Redesigning an Antibody Fv Against Cas2, Round by Round

The target is the CRISPR-associated endoribonuclease Cas2 from Thermoprotei, and the binder is an antibody Fv.

Target sequence: MFLITNIIKVKSIKNIVKKYLVVYDITDDKVRLKVSSILKDSGGTRIQYSAFILEVDEDILNEILLRIRRIIGSEKGKVVAIPLCKRDYERMITILHNYYLPREDEVVI

Starting antibody, heavy and light variable domains: VH: QVQLKESGPGLVAPSQSLSITCTVSGFSLRSNAVNWVRQPPGKGLEWLGMILSARTIYYNSALKSRLSISKDNSKSQVFLKMNSLHTDDTARYYCAREGLIPLDYWGQGTTLTVSS VL: DIQMTQSPASLSASVGETVTITCRASGNSNSPSAWYQQKQGKSPQLLVYYTNELADGVPSRFSGSGSGTQYSLKINSLQPEDFGSYYCQHDDVDTVTFGGGTKLEIK

Here is the predicted structure of the unmutated complex.
């Protein structure tokens, strides 16, 4: 079943840039690569293999989500976008152990 | 109460330009895309293009050289411009909303006749 | 570009029959199918989106199915008000493609 819930409804007239945590779990490798490429090309900062921080206004976020919807198509997957206020972002807790993000020119599967 | 309404010139001579306006209400052009679709008499639907934002506009590749889509968010209007009209461009022109549900609301359409 | 082959182009059926219209993409189309009904002189109306989700107000005798490149619209127990044209739609990232249409005539 293809389900989209809690769609972000843009009602603001102002172009207020916010941080969004975008995480995804997509089964097909080619679709997953296309989604990560959109997020990277949109100026997203990768923080995990399937997680990005976007700094965009709501209009641009909606564009990105519409493009991702088209890319996912009928493939199995889930994408979550969570708005983050500055305070919550600054309080992020990170635990690392032998974890390295891919270099900028590497393909992430 | 989502609504879209197309307004155009009705009759235009060949080689002239078309300008059609889609006026929307009940939703924001900032958060929804608008698609343009035409239908020649007795024929099927042909996608013309869509606008997501001022920077992201897609066109039917066969018509791209003659098309321009733009919008004014503050006026809730989307504009279709087509140059170098041919009689084959005679059709009913629709605008339709795309959110995360594709093309869920359509205008009633406006007829363009290209005739000398 | 992806081409959509919709079949049949025209179809005659009696009230109460079950009909199926199919749509096949020529290549990799990742978008779920959508289906539209258009009665003569009217705008298209969304029937099905995301392959199998009925739009609001669409009778349950309509159903969509498919996967990959092949998609179908099924109408059970055909009614007189179901005559008209039907179109499938598939998307790619930067393109929308409609099928050629199926004219459904009620005998």
């Amino acid at each position: 079943m293809f389900l989209i819930t809690n769609i972000i409804k843009v009602k603001s007239i102002k172009n207020i840039v916010k941080k969004y945590l975008v995480v995804y779990d997509i089964t097909d490798d080619k679709v997953r690569l296309k989604v990560s490429s959109i997020l990277k090309d949109s100026g997203g900062t990768r923080i995990q293999y399937s997680a990005f921080i976007l700094e965009v206004d709501e209009d641009i976020l909606n564009e990105i989500l519409l493009r991702i919807r088209r890319i996912i198509g009928s493939e199995k997957g889930k994408v979550v976008a969570i708005p983050l206020c500055k305070r919550d972002y600054e309080r992020m807790i990170t635990i690392l152990h032998n974890y390295y993000l891919p270099r900028e020119d590497e393909v992430v599967i | 109460q989502v609504q879209l309404k197309e307004s155009g010139p009705g009759l235009v001579a060949p080689s002239q330009s078309l300008s059609i306006t889609c006026t929307v209400s009940g939703f924001s052009l900032r958060s929804n895309a608008v698609n343009w679709v035409r239908q020649p008499p007795g024929k099927g639907l042909e996608w013309l293009g869509m606008i997501l934002s001022a920077r992201t506009i897609y066109y039917n590749s066969a018509l791209k050289s003659r098309l321009s889509i733009s919008k004014d968010n503050s006026k809730s209007q989307v504009f279709l411009k087509m140059n170098s009209l041919h009689t084959d461009d005679t059709a009913r022109y629709y605008c339709a909303r795309e959110g995360l549900i594709p093309l869920d609301y359509w205008g009633q359409g406006t007829t363009l006749t290209v005739s000398s | 570009d992806i081409q959509m082959t919709q079949s049949p182009a025209s179809l005659s059926a009696s009230v109460g029959e079950t009909v199926t219209i199919t749509c096949r993409a020529s290549g990799n189309s990742n978008s779920p199918s959508a289906w539209y009904q258009q009665k003569q002189g009217k705008s298209p109306q969304l029937l099905v989106y995301y392959t199998n989700e009925l739009a609001d107000g669409v009778p349950s005798r309509f159903s969509g199915s498919g996967s990959g490149t092949q998609y179908s619209l099924k109408i059970n127990s055909l009614q007189p008000e179901d005559f008209g044209s039907y179109y499938c739609q598939h998307d790619d990232v930067d393109t929308v493609t409609f099928g050629g249409g199926t004219k459904l005539e009620i005998k």

Everything said here about structure and binding comes from computational prediction, not from measurement. Binder residues carry the prefix H: or L: and are numbered sequentially along each chain; residues without a prefix belong to the target.

The first round combines two heavy-chain mutations, H:Ser28 to Asn and H:Leu52 to Asp. H:Ser28, in CDR-H1, only grazes Val10. H:Leu52, in CDR-H2, rests its greasy side chain against Glu63 and Leu66 on a target helix. Together the mutations are predicted to be damaging, so the parent sequence stays as it is. The model settles on no clear position for either new residue. A likely reason is that Asp52 replaces a nonpolar contact with a negative charge close to the like-charged Glu63, though the pairing leaves the share of H:Ser28 to Asn unknown.

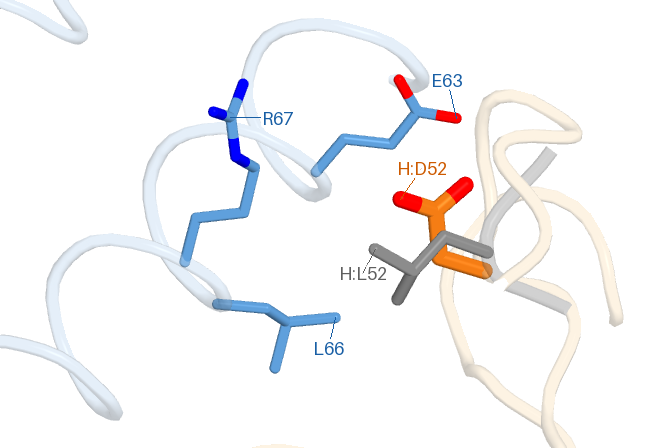
H:Leu52 to Asp, with the old side chain in gray, the new one in orange and target residues Glu63, Leu66 and Arg67 in blue, the variant laid onto the earlier design's pose. Dashes in these pictures mark polar contacts in a single prediction; the text counts only contacts that most of the models share.

The second round returns to the same CDR-H2 position with H:Leu52 to Val, joined by L:Asn28 to Asp in CDR-L1. The leucine still packs on Glu63 and Leu66, while L:Asn28 has no steady contact with the target. Predicted affinity is lower for the pair, and neither mutation is kept. Again neither new side chain is placed with confidence. Valine stays nonpolar but is smaller than leucine, so it may fill the space beside Leu66 less well; the light-chain change could also contribute.

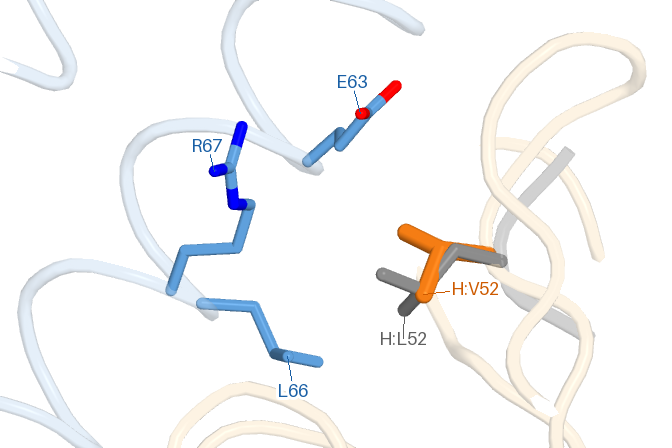
H:Leu52 to Val, shown beside target residues Glu63, Leu66 and Arg67.

In the third round H:Leu52 is changed alone, to Phe. The residue being replaced is the same leucine, packed on Glu63 and Leu66. This mutation is predicted to be strongly advantageous, and H:Phe52 becomes part of the parent sequence. The new ring keeps both of those contacts and adds Asn62. Nearby, H:Ser31 now hydrogen-bonds to Asp59, H:Thr56 to Glu63, and the backbone of H:Gly99 to Arg69. The probable reason is that a larger aromatic side chain covers more of this helix surface than leucine does.

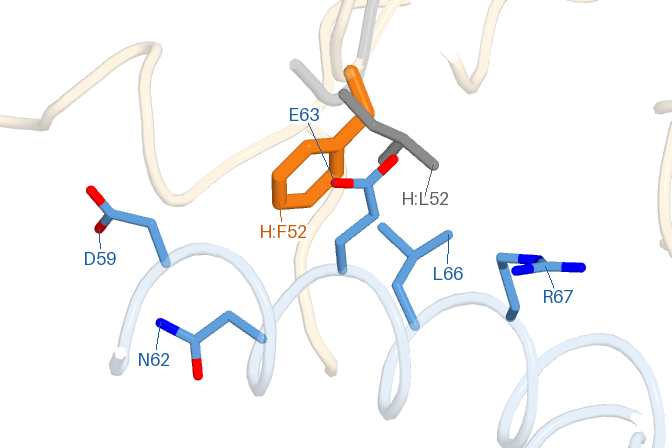
H:Leu52 to Phe, with target residues Asp59, Asn62, Glu63, Leu66 and Arg67.

The fourth round pairs H:Pro102 to Asp in CDR-H3 with L:Pro32 to Ser in CDR-L1. H:Pro102 packs on Arg69, and L:Pro32 lightly brushes Ser74 in a target loop. The combination is predicted to be damaging, and the parent sequence is unchanged. On paper the new contacts look reasonable: Asp102 forms a salt bridge with Arg69, and Ser32 packs on Gly73. Elsewhere, however, the backbone hydrogen bond from H:Leu100 to Arg69 disappears, as does the packing of L:Tyr71 on Ser74. Those losses may outweigh the added charge pair, but the round cannot say which mutation is responsible.

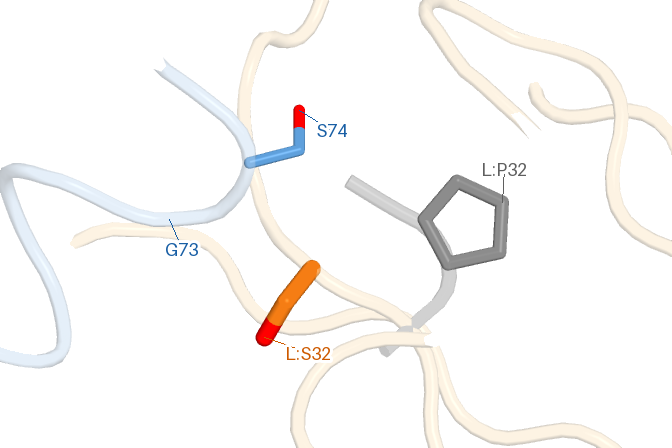
L:Pro32 to Ser near target residues Gly73 and Ser74, with the old binder laid onto the new pose.

The fifth round makes two mutations in CDR-L3, L:Asp92 to Glu and L:Asp94 to Trp. The backbone of L:Asp92 hydrogen-bonds to Arg70, whereas L:Asp94 merely skims that same arginine. Here the drop in predicted affinity is large, and both aspartates remain. Glu92 keeps the negative charge but loses the hydrogen bond, leaving only a faint contact with Arg70; Trp94, despite its size, gains no more than that either. The lost hydrogen bond is a plausible part of the explanation, though the two mutations are not separated.

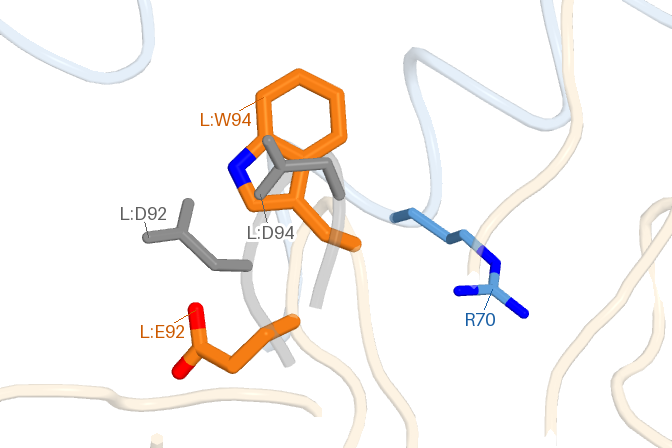
L:Asp92 to Glu and L:Asp94 to Trp, drawn with target residue Arg70.

The sixth round replaces H:Glu98, in CDR-H3, with Phe, and L:Asp92 with Ser. H:Glu98 packs on Leu66 and forms salt bridges with Arg69 and Arg70; L:Asp92 offers its backbone hydrogen bond to Arg70. Together these mutations are predicted to be severely damaging, and neither is carried forward. The model gives no dependable placement for Phe98 or Ser92. Both changes remove a negative charge facing a pair of arginines, which probably matters, but the result does not divide the loss between them.

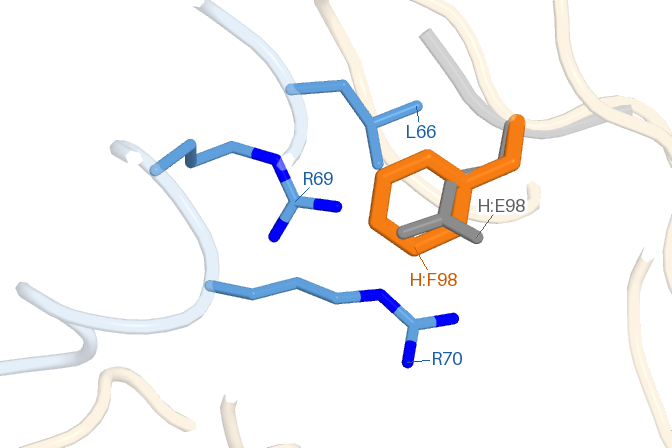
H:Glu98 to Phe with target residues Leu66, Arg69 and Arg70, the variant laid onto the earlier design's pose.

The seventh round stays in CDR-L3 with L:Asp94 to Asn and L:Thr95 to Ile. Both original residues make only slight contact with Arg70. Predicted affinity is lower, so the parent sequence keeps Asp94 and Thr95. The replacements touch Arg70 as lightly as before, and the visible difference lies elsewhere: L:Tyr71, a framework residue, loses both its hydrogen bond to Ser74 and its packing there. Removing the charge of Asp94 near Arg70 may also be unhelpful, but the local contacts do not settle the matter.

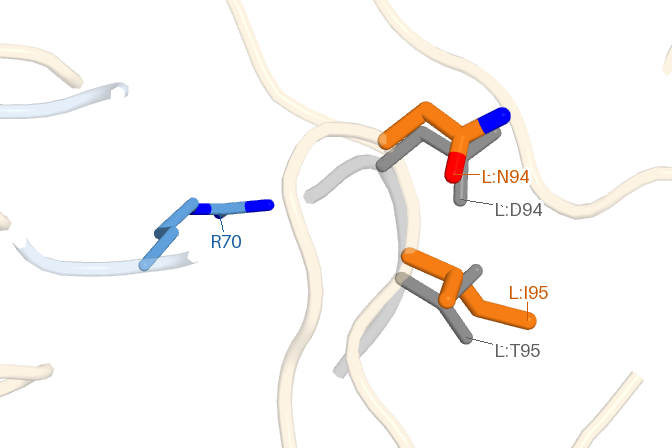
L:Asp94 to Asn and L:Thr95 to Ile, with target residue Arg70.

The eighth round makes a single mutation, L:Asp91 to Phe, in CDR-L3. The aspartate forms a salt bridge with Arg69. The mutation is predicted to be tolerated, with affinity about level, and the parent sequence retains Asp91. Phe91 packs on Arg70 instead, and the whole pose shifts. H:Phe52 moves from Asn62 to Arg67, the backbone of H:Arg30 gains a hydrogen bond to Asn62, and H:Ser53 packs on Glu63; in exchange, H:Ser31 loses its hydrogen bond to Asp59 and H:Glu98 its packing on Leu66. Aromatic packing against an arginine seems able to make up for the lost charge pair.

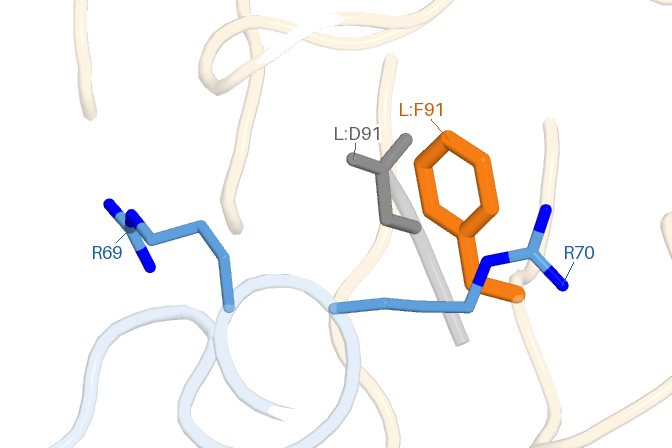
L:Asp91 to Phe, with target residues Arg69 and Arg70.

The ninth round joins H:Ser31 to Gly in CDR-H1 with H:Leu100 to Ile in CDR-H3. H:Ser31 hydrogen-bonds to Asp59. H:Leu100 packs on Leu65, and its backbone hydrogen-bonds to Arg69. The pair is predicted to be damaging, and the parent sequence does not change. Ile100 reproduces both of leucine's contacts, but Gly31, having no side chain, is left grazing Asp59 and Asn62. L:Tyr71 also stops packing on Ser74. The missing serine hydrogen bond is the clearest candidate for the loss, without being proven by this pair.

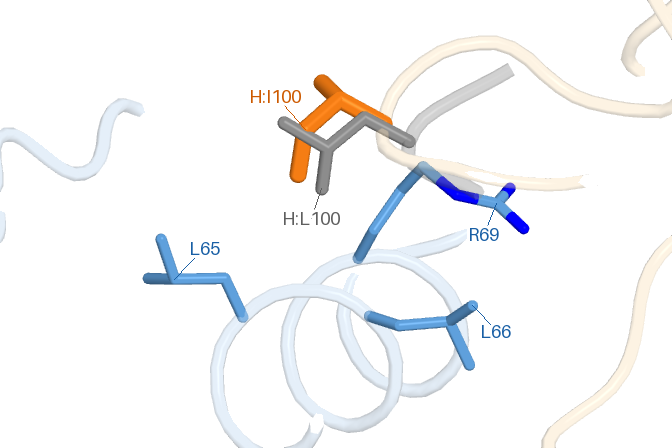
H:Leu100 to Ile beside target residues Leu65, Leu66 and Arg69.

The tenth round mutates H:Leu100 to Phe and L:Pro32 to Ser. The leucine packs on Leu65 and hydrogen-bonds to Arg69 through its backbone; the proline has only a glancing contact with Ser74. This pair is predicted to be advantageous, and both mutations enter the parent sequence. Phe100 gives up the backbone hydrogen bond but packs on Leu65, Leu66 and Arg69, while Ser32 packs on Gly73 and Ser74. The pose shifts too: H:Met50 now packs on Arg70 and H:Phe52 reaches Arg67, while H:Ser31 loses its hydrogen bond to Asp59. A larger nonpolar surface at position 100 is a sensible reason for the gain, although neither mutation is tested alone.

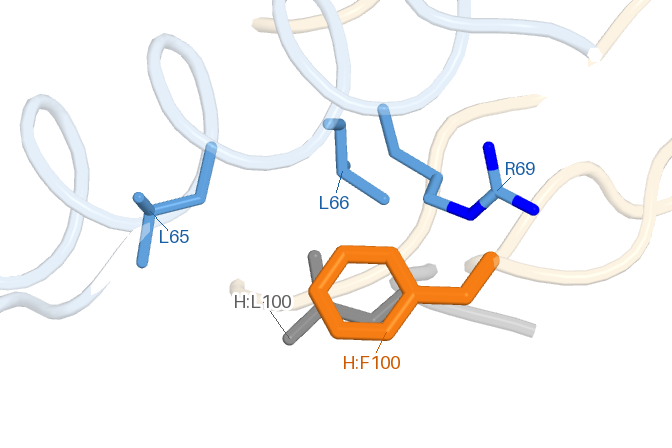
H:Leu100 to Phe, with target residues Leu65, Leu66 and Arg69.

The eleventh round tries H:Ala54 to Gly in CDR-H2 together with L:Asp91 to Phe. H:Ala54 has no steady target contact; L:Asp91 now both packs on Arg70 and forms a salt bridge with it. The two mutations are predicted to be tolerated, with no real change, and the parent sequence stands. The backbone of Gly54 hydrogen-bonds to Asp59 and Glu63, and Phe91 keeps the packing on Arg70 without the salt bridge. Around them, H:Ser53 exchanges its contacts with the Glu63 side chain for hydrogen bonds to the backbone of Asp59 and Glu63, and H:Arg55 loses its hydrogen bond to Ser42 while its backbone gains one to Glu63. Gains and losses appear to balance.

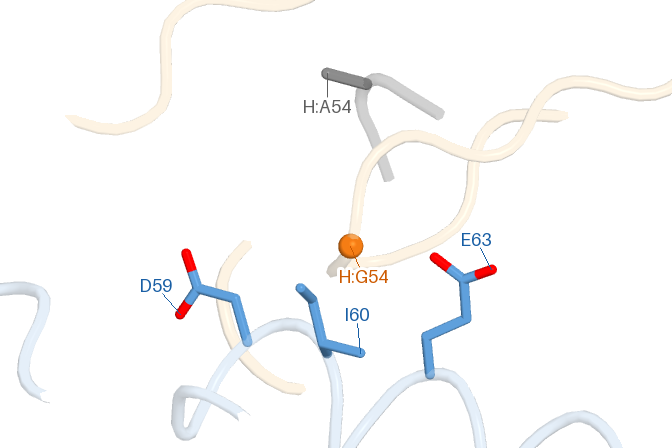
H:Ala54 to Gly near target residues Asp59, Ile60 and Glu63, with the old binder laid onto the new pose.

The twelfth round changes L:Val93 to Ile in CDR-L3. The valine packs on Lys34 and Ile71. Predicted affinity is essentially unchanged, and valine is retained. Ile93 holds on to Ile71 but not Lys34, and L:Ser32 no longer packs on Ser74. Both side chains are nonpolar and similar in size, which fits so small an effect.

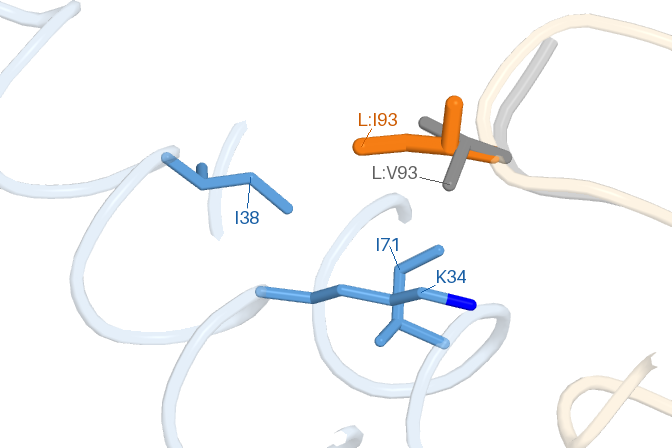
L:Val93 to Ile, with target residues Lys34, Ile38 and Ile71.

The thirteenth round combines L:Ser31 to Gly, in CDR-L1, with L:Asp91 to Phe. L:Ser31 hydrogen-bonds to Ser74 through its backbone and also to Glu75, and L:Asp91 holds Arg70 by packing and charge. The pair is predicted to be tolerated, but brings no improvement to carry forward. Gly31 merely brushes Ser74, Phe91 packs on Arg70, L:Ser32 loses its packing on Gly73 and Ser74, and H:Thr56 loses its packing on Arg67. With so many contacts gone, a level outcome is not fully explained; perhaps these loop contacts contribute little.

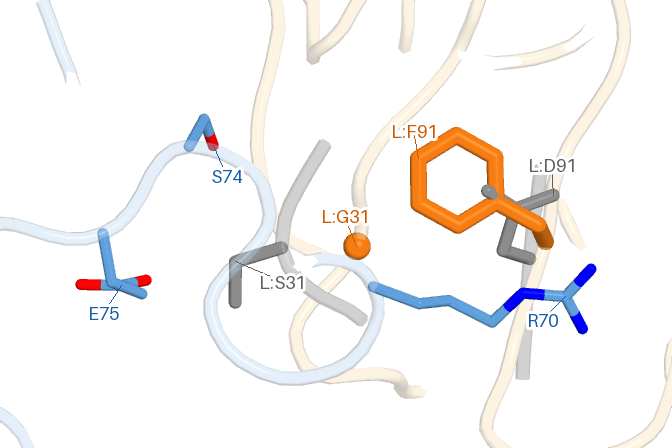
L:Ser31 to Gly and L:Asp91 to Phe, with target residues Arg70, Ser74 and Glu75.

The fourteenth round tests L:Asp94 to Tyr by itself. In the current parent sequence this CDR-L3 aspartate has no steady target contact. The mutation is predicted to be damaging, and Asp94 stays. Tyr94 makes only a slight contact with Arg70, and H:Tyr58 loses its hydrogen bond to Arg67. One possible reason is the removal of a negative charge near a strongly basic stretch of the target, a loss that the tyrosine's faint contact does not repay.

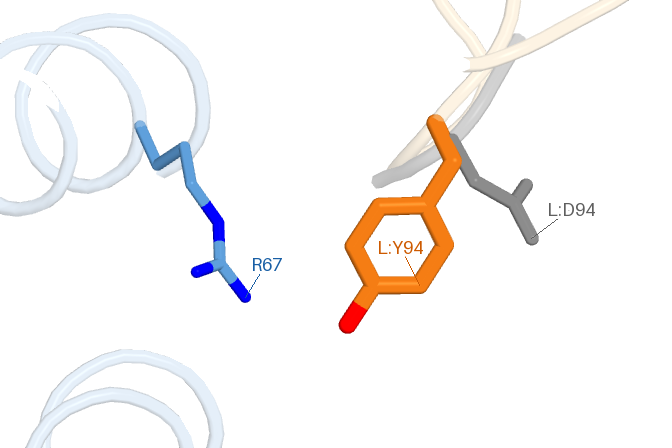
L:Asp94 to Tyr, drawn with target residue Arg67.

The fifteenth round replaces L:Asn30, in CDR-L1, with Tyr. The asparagine lies close to Lys34 and Ile71 but scarcely engages them. The mutation is predicted to be tolerated, leaving affinity about where it was, and asparagine is kept. Tyr30 does pack on both Lys34 and Ile71. Why this fuller contact brings no predicted gain is not evident from the contacts.

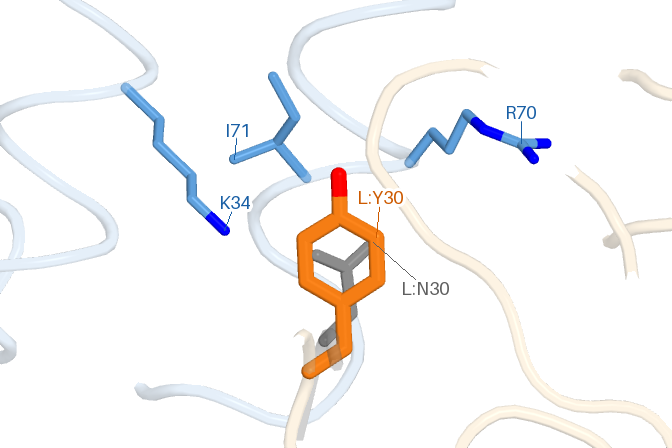
L:Asn30 to Tyr, with target residues Lys34, Arg70 and Ile71.

The sixteenth round brings together H:Ala54 to Gly and L:Asn30 to Tyr. H:Ala54 still lacks a steady contact, and L:Asn30 still sits lightly against Lys34 and Ile71. No meaningful change in affinity is predicted, so the parent sequence is again retained. The backbone of Gly54 hydrogen-bonds to Glu63, Tyr30 packs on Lys34, and H:Phe52 adds packing on Arg70. H:Ser53 again trades its contacts with the Glu63 side chain for hydrogen bonds to the backbone of Asp59 and Glu63, and H:Arg55 loses Ser42. As before, the rearrangement seems to exchange contacts rather than add to them.

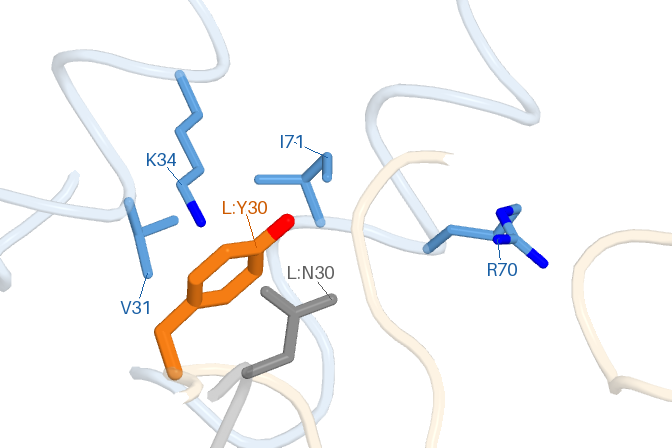
L:Asn30 to Tyr, with target residues Val31, Lys34, Arg70 and Ile71.

The seventeenth round isolates L:Asp91 to Phe in the current parent sequence. The aspartate packs on Arg70 and forms a salt bridge with it. The mutation is predicted to be tolerated, neither raising nor lowering affinity appreciably, and Asp91 remains. Phe91 keeps the packing and gives up the salt bridge. Hydrogen bonds from H:Tyr58 to Arg67 and from L:Thr51 to Ser74 are lost, along with the packing of L:Ser32 on Ser74. Packing against Arg70 probably offsets much of the missing charge.

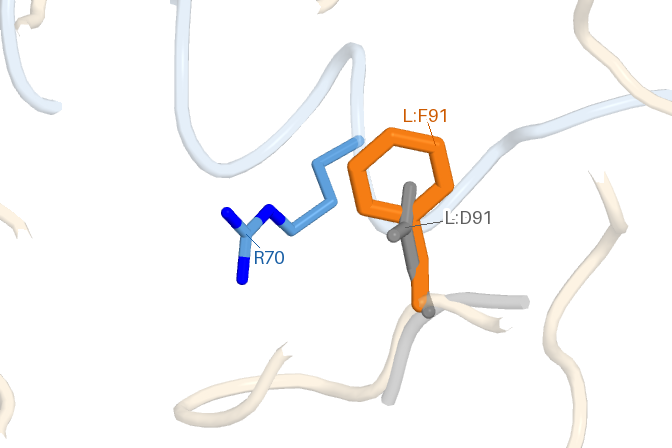
L:Asp91 to Phe, with target residue Arg70.

The best design overall is therefore the parent sequence left by the tenth round, carrying H:Leu52 to Phe, H:Leu100 to Phe and L:Pro32 to Ser. Its predicted affinity is far higher than that of the starting antibody, and its modelled interface is held with moderate confidence.

Final antibody, heavy and light variable domains: VH: QVQLKESGPGLVAPSQSLSITCTVSGFSLRSNAVNWVRQPPGKGLEWLGMIFSARTIYYNSALKSRLSISKDNSKSQVFLKMNSLHTDDTARYYCAREGFIPLDYWGQGTTLTVSS VL: DIQMTQSPASLSASVGETVTITCRASGNSNSSSAWYQQKQGKSPQLLVYYTNELADGVPSRFSGSGSGTQYSLKINSLQPEDFGSYYCQHDDVDTVTFGGGTKLEIK

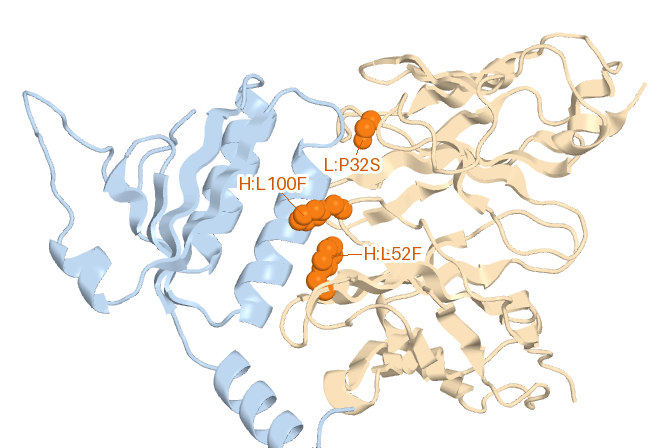
The whole final complex, with the target in pale blue, the binder in pale orange and the side chains that differ from the start as orange spheres.

What this target wants, as far as the predictions show, is a nonpolar, aromatic centre surrounded by well-placed negative charge. The centre meets the helix around Leu65, Leu66 and Arg67. At H:52 the predictions favor Phe over Leu, and this is the best-supported lesson because that mutation was tested alone; Val and Asp fared worse there, each with a partner mutation. At H:100 they also favor Phe, but its gain came together with L:Pro32 to Ser, and that serine had also appeared in a losing pair.

Around this centre, Arg69 and Arg70 call for acidic or closely packing partners. The predictions favor keeping H:Glu98 and L:Asp92, since the pairs that altered them suffered the largest losses, although neither was changed alone. L:Asp94 is also best left in place: Tyr alone was worse, and Trp and Asn were worse in pairs. L:91 is more permissive, accepting either Asp or Phe. At the edges, H:Arg30 and H:Arg55 form salt bridges with Asp59 and Glu63, a match of charge worth preserving.

Other positions offer less. L:Val93 to Ile and L:Asn30 to Tyr changed little alone, and H:Ala54 to Gly and L:Ser31 to Gly changed little in pairs. What the predictions advise against is putting an acid at H:52 beside Glu63, shrinking the side chain there, or removing negative charge that faces the arginines unless the replacement packs firmly against them.